# Mutating a minibinder against a YokE-like PH domain

A phenylalanine set between two glycines marks a loop in the target, a YokE-like PH domain-containing protein from Mycoplasmatota. The site also includes hydrophobic helical residues and strands bearing polar side chains. The binder is a helical protein of 93 residues.

Target sequence: MKIQCTMYLPPKKKVEYGHITVTNLGIDLARKNKFFALGFGALGAILTPAKEFHGFMWDQVASIEMKKYGMSKKACYVTLKDEKEYIFRLPKPDETISLLKQEFKKAKETKVTNNSLFRD

Starting binder: SKEEVIKELEADIKFVKKQIRKAKKLKKKGKTLKDFKKMLKKDIKEEEDEMIQFHLENDLELLLFDPEIKTNKDLIKFLEERLEIAKKALAKQ

Structure prediction before any mutation:
């Protein structure tokens, strides 16, 4: 599942534009050059190829919260177990953050189930 | 598809040209980048398509935080460069 987003990356909340790809394993981050991502046209960002540059697994994630950040009242804070904090501004934030929380919960439940199957 | 990419590039070019005209009009009236930001905030508020609104919000964030865009002249230069990129992308289709 690919979701367009604005990203504020740790440690200094550097702004990047692009998308996240959400899977059962985690989140992959991709970014675009600002001339390709921005341009005062809603459709310009769709045509610009994004380059994957980072990612993290669900088992690295401690929490997902909806909080205010900058101009957004409903930014997505993904905090990792190592305390790194990724902030995403997402389209349709209520729906989209709920979907991220569901994928995170599924990943935790799958890990527990798999561990139970392999215990002696 | 290739046809969808061409239509989107043409729409993007048309939109960027419109923004250039808006910025030039404000400059001719002696108005500032603050006035352009005000128009953009109104466009965001009135936009019903959440994806278009999201992209307009990205544009406003650029204008608020990019140190190289301080005037309508700076904005016009940026938009003209963006327009050339879109035209080149269309020509490669």
């Amino acid at each position: 599942m690919k979701i367009q987003c604005t990203m504020y990356l740790p440690p200094k909340k550097k702004v990047e534009y692009g998308h996240i790809t959400v899977t059962n394993l985690g989140i992959d981050l991709a970014r675009k050059n600002k001339f390709f991502a921005l341009g005062f046209g809603a459709l310009g960002a769709i045509l610009t190829p994004a380059k994957e540059f980072h990612g993290f697994m669900w088992d690295q994630v401690a929490s997902i919260e909806m909080k205010k950040y900058g101009m957004s009242k409903k930014a997505c804070y993904v905090t990792l177990k190592d305390e790194k904090e990724y902030i995403f501004r997402l389209p349709k934030p209520d729906e989209t953050i709920s979907l991220l929380k569901q994928e995170f919960k599924k990943a935790k439940e799958t890990k527990v189930t798999n561990n139970s199957l392999f215990r002696d | 598809s290739k046809e969808e990419v061409i239509k989107e590039l043409e729409a993007d070019i048309k939109f960027v040209k419109k923004q250039i005209r808006k910025a030039k009009k404000l400059k001719k009236k002696g108005k500032t980048l603050k006035d352009f930001k005000k128009m953009l905030k109104k466009d965001i508020k009135e936009e019903e398509d959440e994806m278009i609104q999201f992209h307009l919000e990205n544009d406003l964030e650029l204008l608020l935080f990019d140190p190289e865009i301080k005037t309508n002249k700076d904005l016009i230069k940026f938009l003209e460069e963006r327009l050339e990129i879109a035209k080149k992308a269309l020509a490669k289709q």

All structures and binding effects here are computed estimates, and none has been tested by experiment. Each mutant is made from the running best and compared with it. Mutated positions always belong to the binder.

## L9E+D59I

Q: L9, in helix 1, touches target L47. D59, in helix 3, lies against target F40 and hydrogen-bonds to its backbone. What is the likely effect of L9E+D59I?

A: A predicted gain in binding, making this mutant the running best. E9 touches target G41 and L43 and hydrogen-bonds to the L43 backbone, while I59 meets target L38. The binder shifts, bringing its V5, A11 and D12 against target L43, F40 and G39, respectively. A carboxylate may suit the exposed backbone, and isoleucine the leucine, but neither mutation is tested alone.

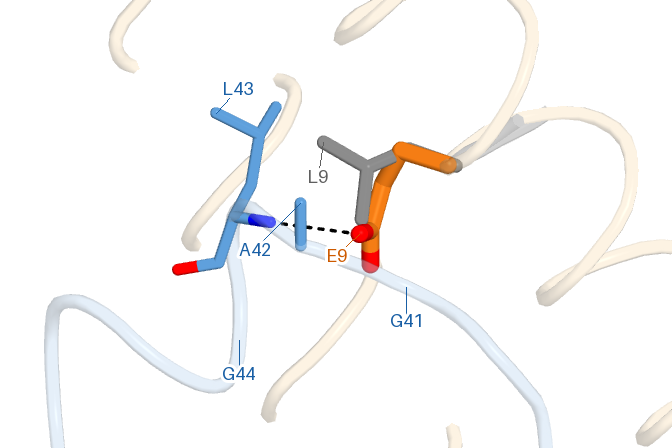
L9E beside target G41, A42, L43 and G44 (blue), with the old side chain gray, the new one orange and the old binder laid onto the new pose. Each close-up shows one of several predicted models, with close polar atoms joined by dashes; the text goes by what most predictions agree on, which may be fewer bonds.

## E9K+F78Y+L90F

Q: E9 bonds to the target's L43 backbone. In helix 4, F78 contacts target K34, F35 and L38, and L90 grazes target L43. Is E9K+F78Y+L90F a stronger or weaker binder than the running best?

A: Much weaker, by prediction, with no reliable binding arrangement. Lysine cannot accept a backbone hydrogen bond as glutamate can, which may contribute.

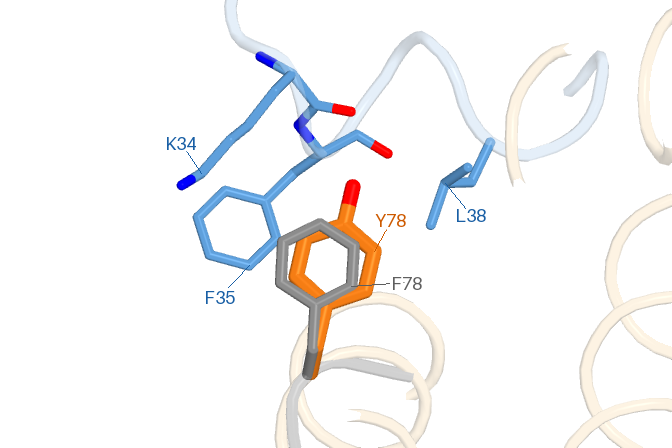
F78Y near target K34, F35 and L38, with the mutant laid onto the earlier pose.

## D12G+H55R+E57A

Q: D12 and H55 hydrogen-bond to the target backbone at F40 and G39, respectively, and E57 forms a salt bridge with target R89. Would dropping D12G+H55R+E57A from a test panel mean missing a better binder?

A: No, predicted binding declines sharply, and the binder's placement is uncertain. Glycine and alanine remove two polar anchors, while arginine may be too long to fit beside the target loop.

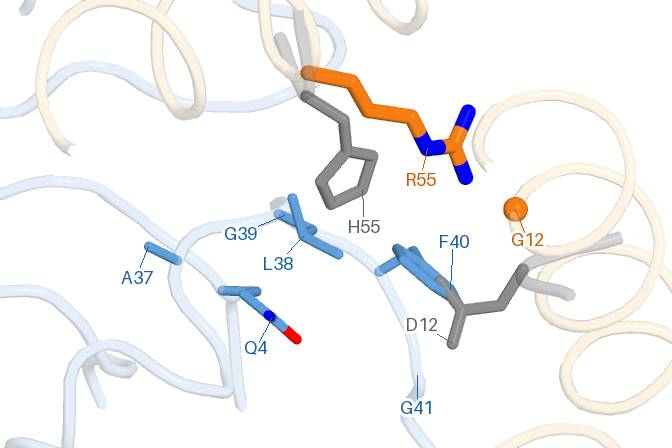
H55R and D12G with target Q4 and residues A37 to G41.

## D12N+E61M+E81Q

Q: D12 bonds to the target's F40 backbone, E61 bonds to target Y8 beside V15 and Y17, and E81 touches target F35. Which bin fits D12N+E61M+E81Q: stronger binder, weaker binder or no change?

A: A far weaker predicted binder, without a dependable model of the complex. Methionine is a poor partner for a tyrosine hydroxyl, and removing three negative charges may lessen attraction to this lysine-rich target.

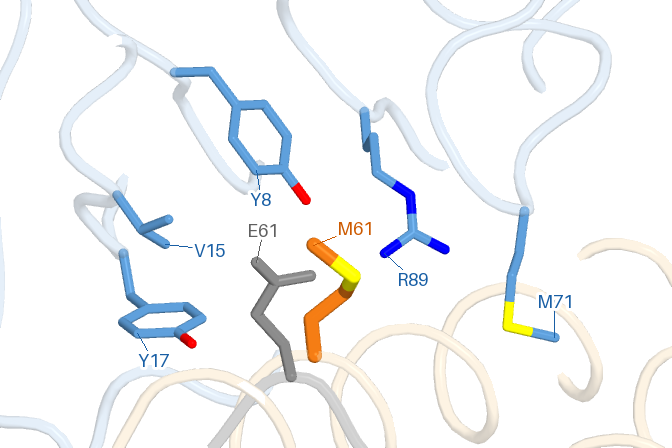
E61M among target Y8, V15, Y17, M71 and R89.

## V5I+A11W+N72L

Q: In helix 1, V5 touches target L43 and A11 touches target F40. N72, in helix 4, has no consistent target contact. Does V5I+A11W+N72L give better affinity than the running best has?

A: Yes, much better predicted affinity, and all three mutations carry forward. I5 reaches target A42 and I46 as well as L43, W11 lies against target F40, and L72 stays off the interface. Binder D12 adds a bond to the target's G41 backbone. The larger side chains plausibly bury more hydrophobic surface, though their separate contributions are unknown.

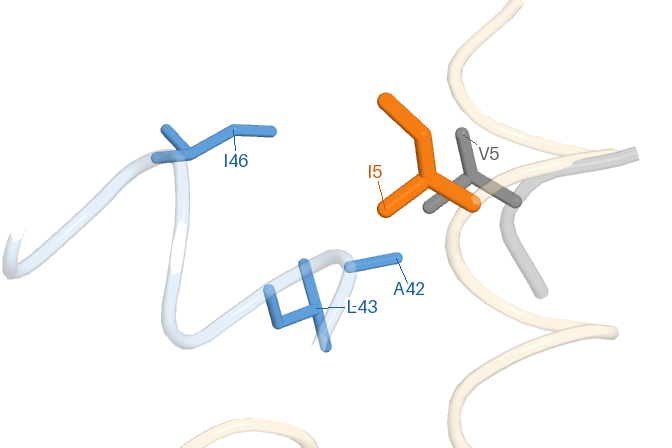
V5I beside target A42, L43 and I46.

## E50R+L62F+E68D

Q: E50 brushes target P91, K92 and P93, L62 contacts target Y17 and K34, and loop residue E68 forms a salt bridge with that lysine. What is the likely effect of E50R+L62F+E68D?

A: A large predicted loss in binding, with no trustworthy pose to inspect. Phenylalanine might crowd target Y17, aspartate might fall short of target K34, or target K92 might repel the arginine.

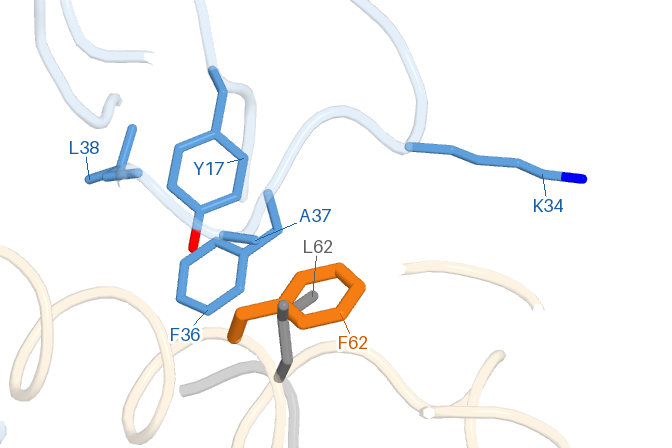
L62F with target Y17, K34, F36, A37 and L38.

## L63A+Q93I

Q: L63, in helix 3, makes no lasting target contact, and the terminal Q93 touches target L43. Is L63A+Q93I a stronger or weaker binder than the running best?

A: Much stronger in the prediction, so it becomes the running best. I93 still touches target L43, A63 has no regular partner, and binder H55 gains a bond to the target's A37 backbone. Isoleucine probably suits a leucine neighbor better than glutamine does, but the contacts do not fully explain so large a gain.

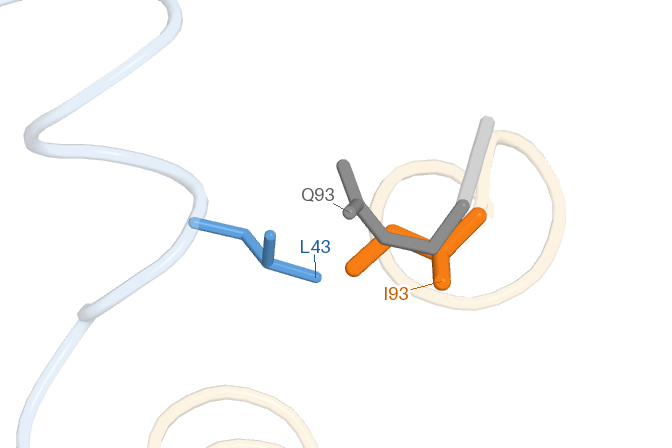
Q93I next to target L43.

## F54W+E57N

Q: In helix 3, F54 nestles among target Q4, C5, R89, L90 and P91, and E57 pairs with the charge of R89. Would leaving out F54W+E57N mean missing a better binder?

A: No, computed binding falls steeply. W54 keeps the same neighbors, while N57 touches target R89 without a salt bridge. Binder H55 loses its bond to target A37. The missing charge pair is a plausible cause, although the bulkier ring may also matter.

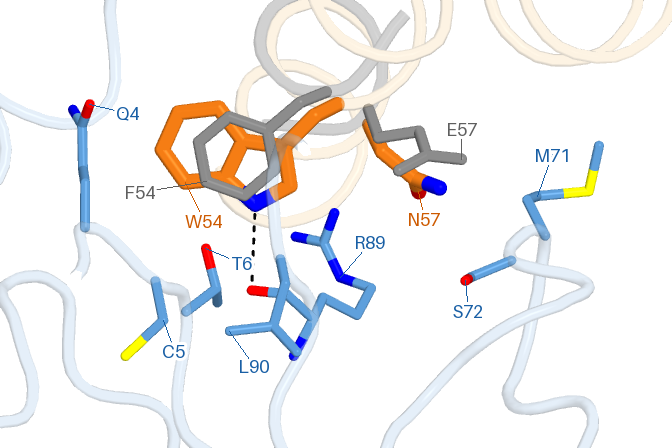
F54W and E57N with target Q4, C5, T6, M71 and R89.

## E9L+D12I+R82A

Q: All three original side chains hydrogen-bond to the target backbone: E9 at L43, D12 at F40 and G41, and R82 at F35 and L38. Does E9L+D12I+R82A belong under stronger binder, weaker binder or no change?

A: Weaker binder, by a wide predicted margin. The replacements still touch most of the same target residues, but those hydrogen bonds all vanish. This suggests that nonpolar contact cannot substitute for polar partners along this stretch of backbone.

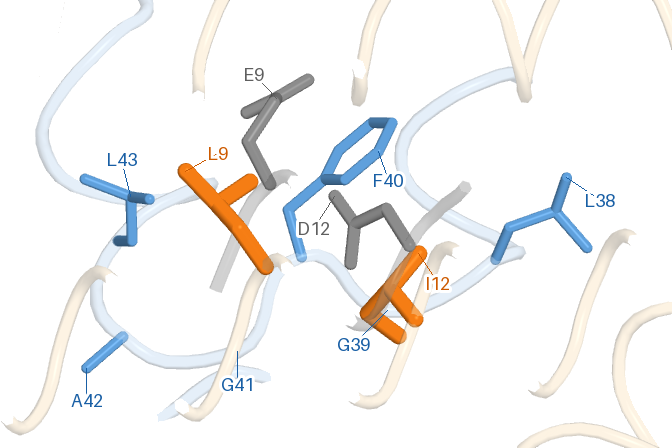
D12I and E9L along target residues L38 to L43.

## E61K+E81D

Q: E61 bonds to target Y8 and touches V15, while E81 rests against target F35. Does E61K+E81D improve affinity over the running best?

A: No, predicted affinity is far poorer, and no convincing complex emerges. Charge reversal at binder position 61 may disrupt the tyrosine bond and repel nearby target R89, though E81D could contribute too.

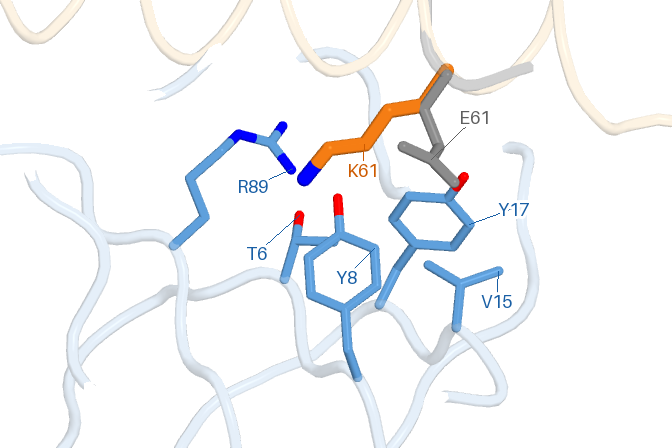
E61K near target T6, Y8, V15, Y17 and R89, with the mutant laid onto the earlier pose.

## I5A+A89D

Q: I5 covers target A42, L43 and I46, and binder A89, in helix 4, also meets L43. What is the likely effect of I5A+A89D?

A: A large loss in modeled binding. A5 retains only target L43, which D89 also touches. Shrinking one side chain and placing a charge against leucine both seem ill suited to this hydrophobic patch.

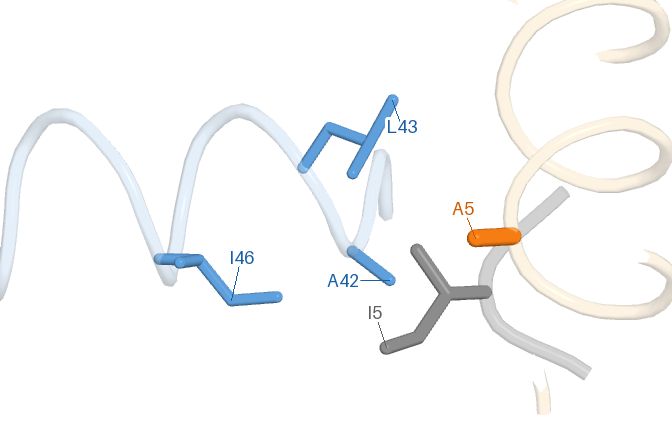
I5A beside target A42, L43 and I46.

## F78L+L90R

Q: F78 lies against target K34, F35 and L38, and binder L90 contacts target L43. Is F78L+L90R stronger or weaker than the running best?

A: It is predicted to be much weaker. L78 keeps all three neighbors, but R90 no longer holds a target contact, and binder H55 loses its bond to target A37. Reduced cover over target L43 and the loss of an aromatic partner for F35 are both possible reasons.

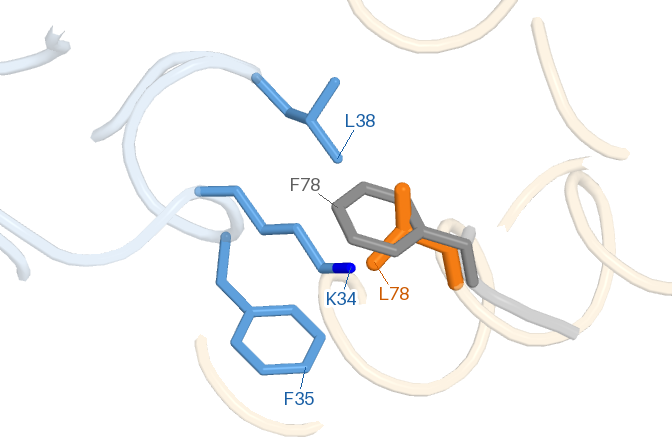
F78L with target K34, F35 and L38.

## E57D+N58E

Q: E57 forms a salt bridge with target R89. N58 touches target Y17 and hydrogen-bonds to T6, R89 and the A37 backbone. Would omitting E57D+N58E mean missing a better binder?

A: No, expected binding drops heavily, and the model cannot place the binder reliably. Added negative charge might seem attractive beside an arginine, but geometry probably matters more. Aspartate shortens one side chain, while glutamate lengthens the other and removes its hydrogen-bond donor.

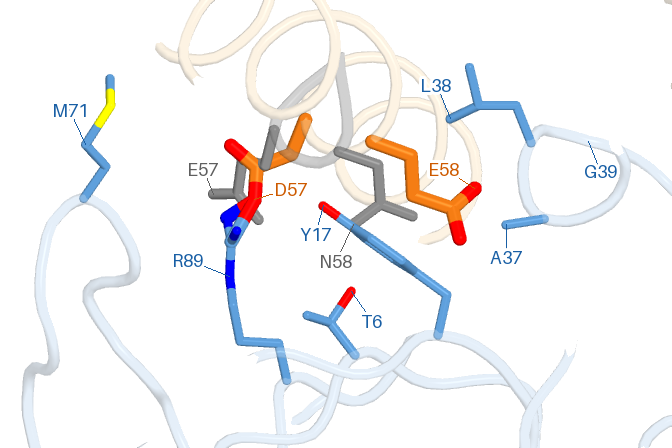
N58E and E57D with target T6, Y17, A37, M71 and R89.

## F54Y+N58S

Q: F54 contacts target Q4, C5 and R89 through P91, while N58 links target T6, Y17, A37 and R89. Where does F54Y+N58S sort: stronger binder, weaker binder or no change?

A: A much weaker binder, as modeled. Y54 gains hydrogen bonds to target T6 but leaves Q4. S58 still bonds to target A37 and R89 and now touches L38, but loses T6 and Y17. The tyrosine's new bonds apparently fail to make up for the altered fit.

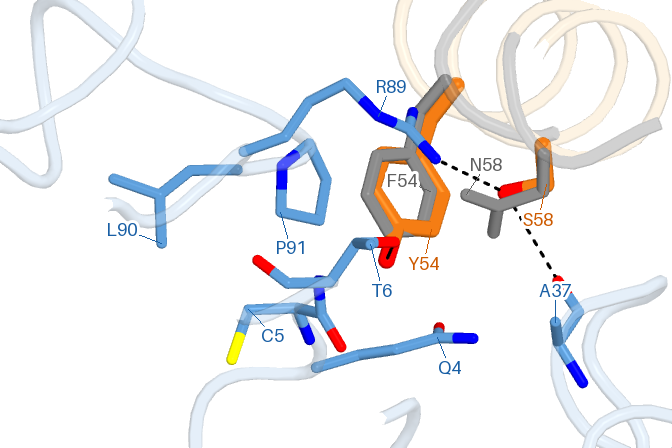
F54Y and N58S with target Q4, C5, T6, A37 and R89.

## E9L+H55S+F78P

Q: E9 bonds to the target backbone at L43, and H55 does so at A37 and G39. F78 touches target K34, F35 and L38. Does E9L+H55S+F78P give better affinity than the running best?

A: No, computed affinity is much poorer. L9 moves to target L47 and S55 to target F40, both without the backbone bonds, and P78 loses target K34. The missing bonds probably matter, and proline may also distort helix 4.

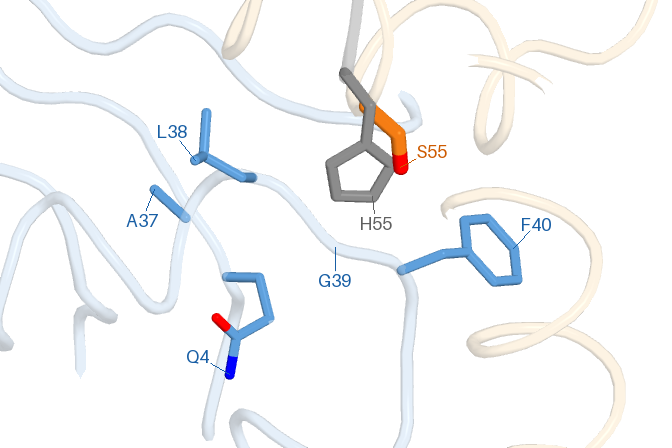
H55S near target Q4, A37, L38, G39 and F40.

## D12L+E68W+I93F

Q: D12 bonds to the target backbone at F40 and G41, E68 pairs with target K34, and I93 touches target L43. What is the likely effect of D12L+E68W+I93F?

A: A severe predicted loss in binding, leaving the pose unresolved. Leucine cannot supply aspartate's hydrogen bonds, nor tryptophan the salt bridge, so either may contribute. The effect of I93F cannot be separated from theirs.

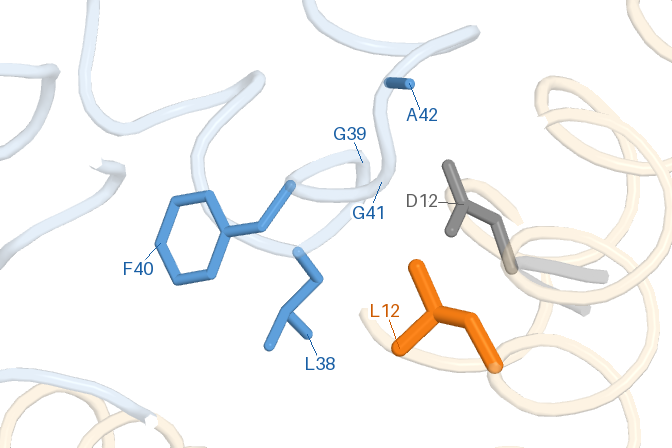
D12L along target residues L38 to A42.

## E57K+D66S+R82W

Q: E57 and D66 form salt bridges with target R89 and K34, respectively. R82 bonds to the target backbone at F35 and L38 and touches F36. Is E57K+D66S+R82W stronger or weaker than the running best?

A: Far weaker, by prediction, with no well-defined docking. Likely factors include repulsion from target R89, a lost partner for target K34, and a bulky ring that cannot reproduce arginine's backbone bonds.

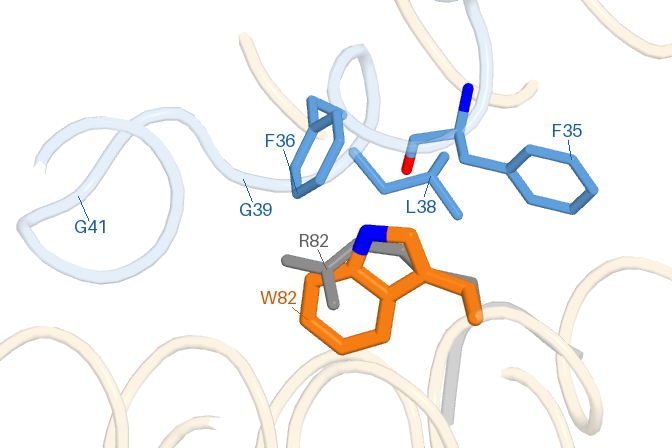
R82W with target F35, F36, L38, G39 and G41.

## V5I+L9E+A11W+D59I+L63A+N72L+Q93I

The best design overall is the L63A+Q93I mutant, which also carries L9E+D59I and V5I+A11W+N72L. It is predicted to bind far better than the starting binder, and its interface is modeled with confidence.

Final binder: SKEEIIKEEEWDIKFVKKQIRKAKKLKKKGKTLKDFKKMLKKDIKEEEDEMIQFHLENILELALFDPEIKTLKDLIKFLEERLEIAKKALAKI

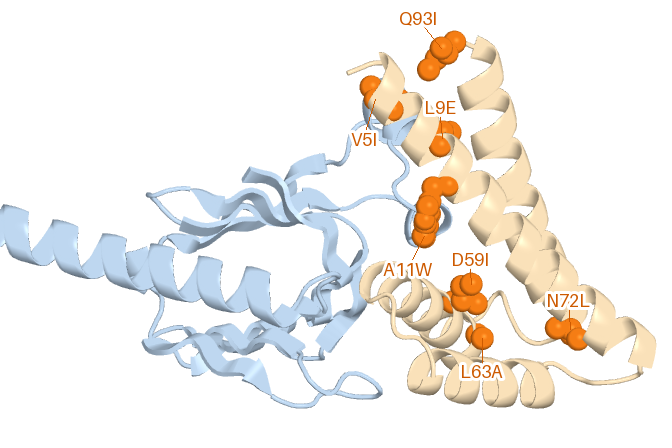
The whole final complex, with the target pale blue, the binder pale orange and side chains that differ from the start as orange spheres.

## What this target wants from a binder

Every mutant combines mutations, so preferences at single positions are inferences.

The predictions favor polar side chains that hydrogen-bond to the target backbone from F35 to L43, supplied by binder E9, D12, H55, N58 and R82. Around these bonds they favor hydrophobic cover. Binder I5, A89, L90 and I93 gather around target L43, W11 meets target F40, I59 meets target L38, and F78 and I85 lie against target F35.

Along the target's strands, the favored arrangement puts binder F54 against target Q4, C5 and R89 through P91. Binder E57 pairs with target R89, N58 bridges target T6 and R89, and E61 bonds to target Y8. The binder's acidic loop residues D66 and E68 complement target K34.

The predictions argue against removing or reversing these charges, resizing the closely fitted side chains of helix 3, and shrinking or charging the cover over target L43. They favor adding hydrophobic bulk where it meets nonpolar target side chains, while keeping the final design's backbone hydrogen bonds intact.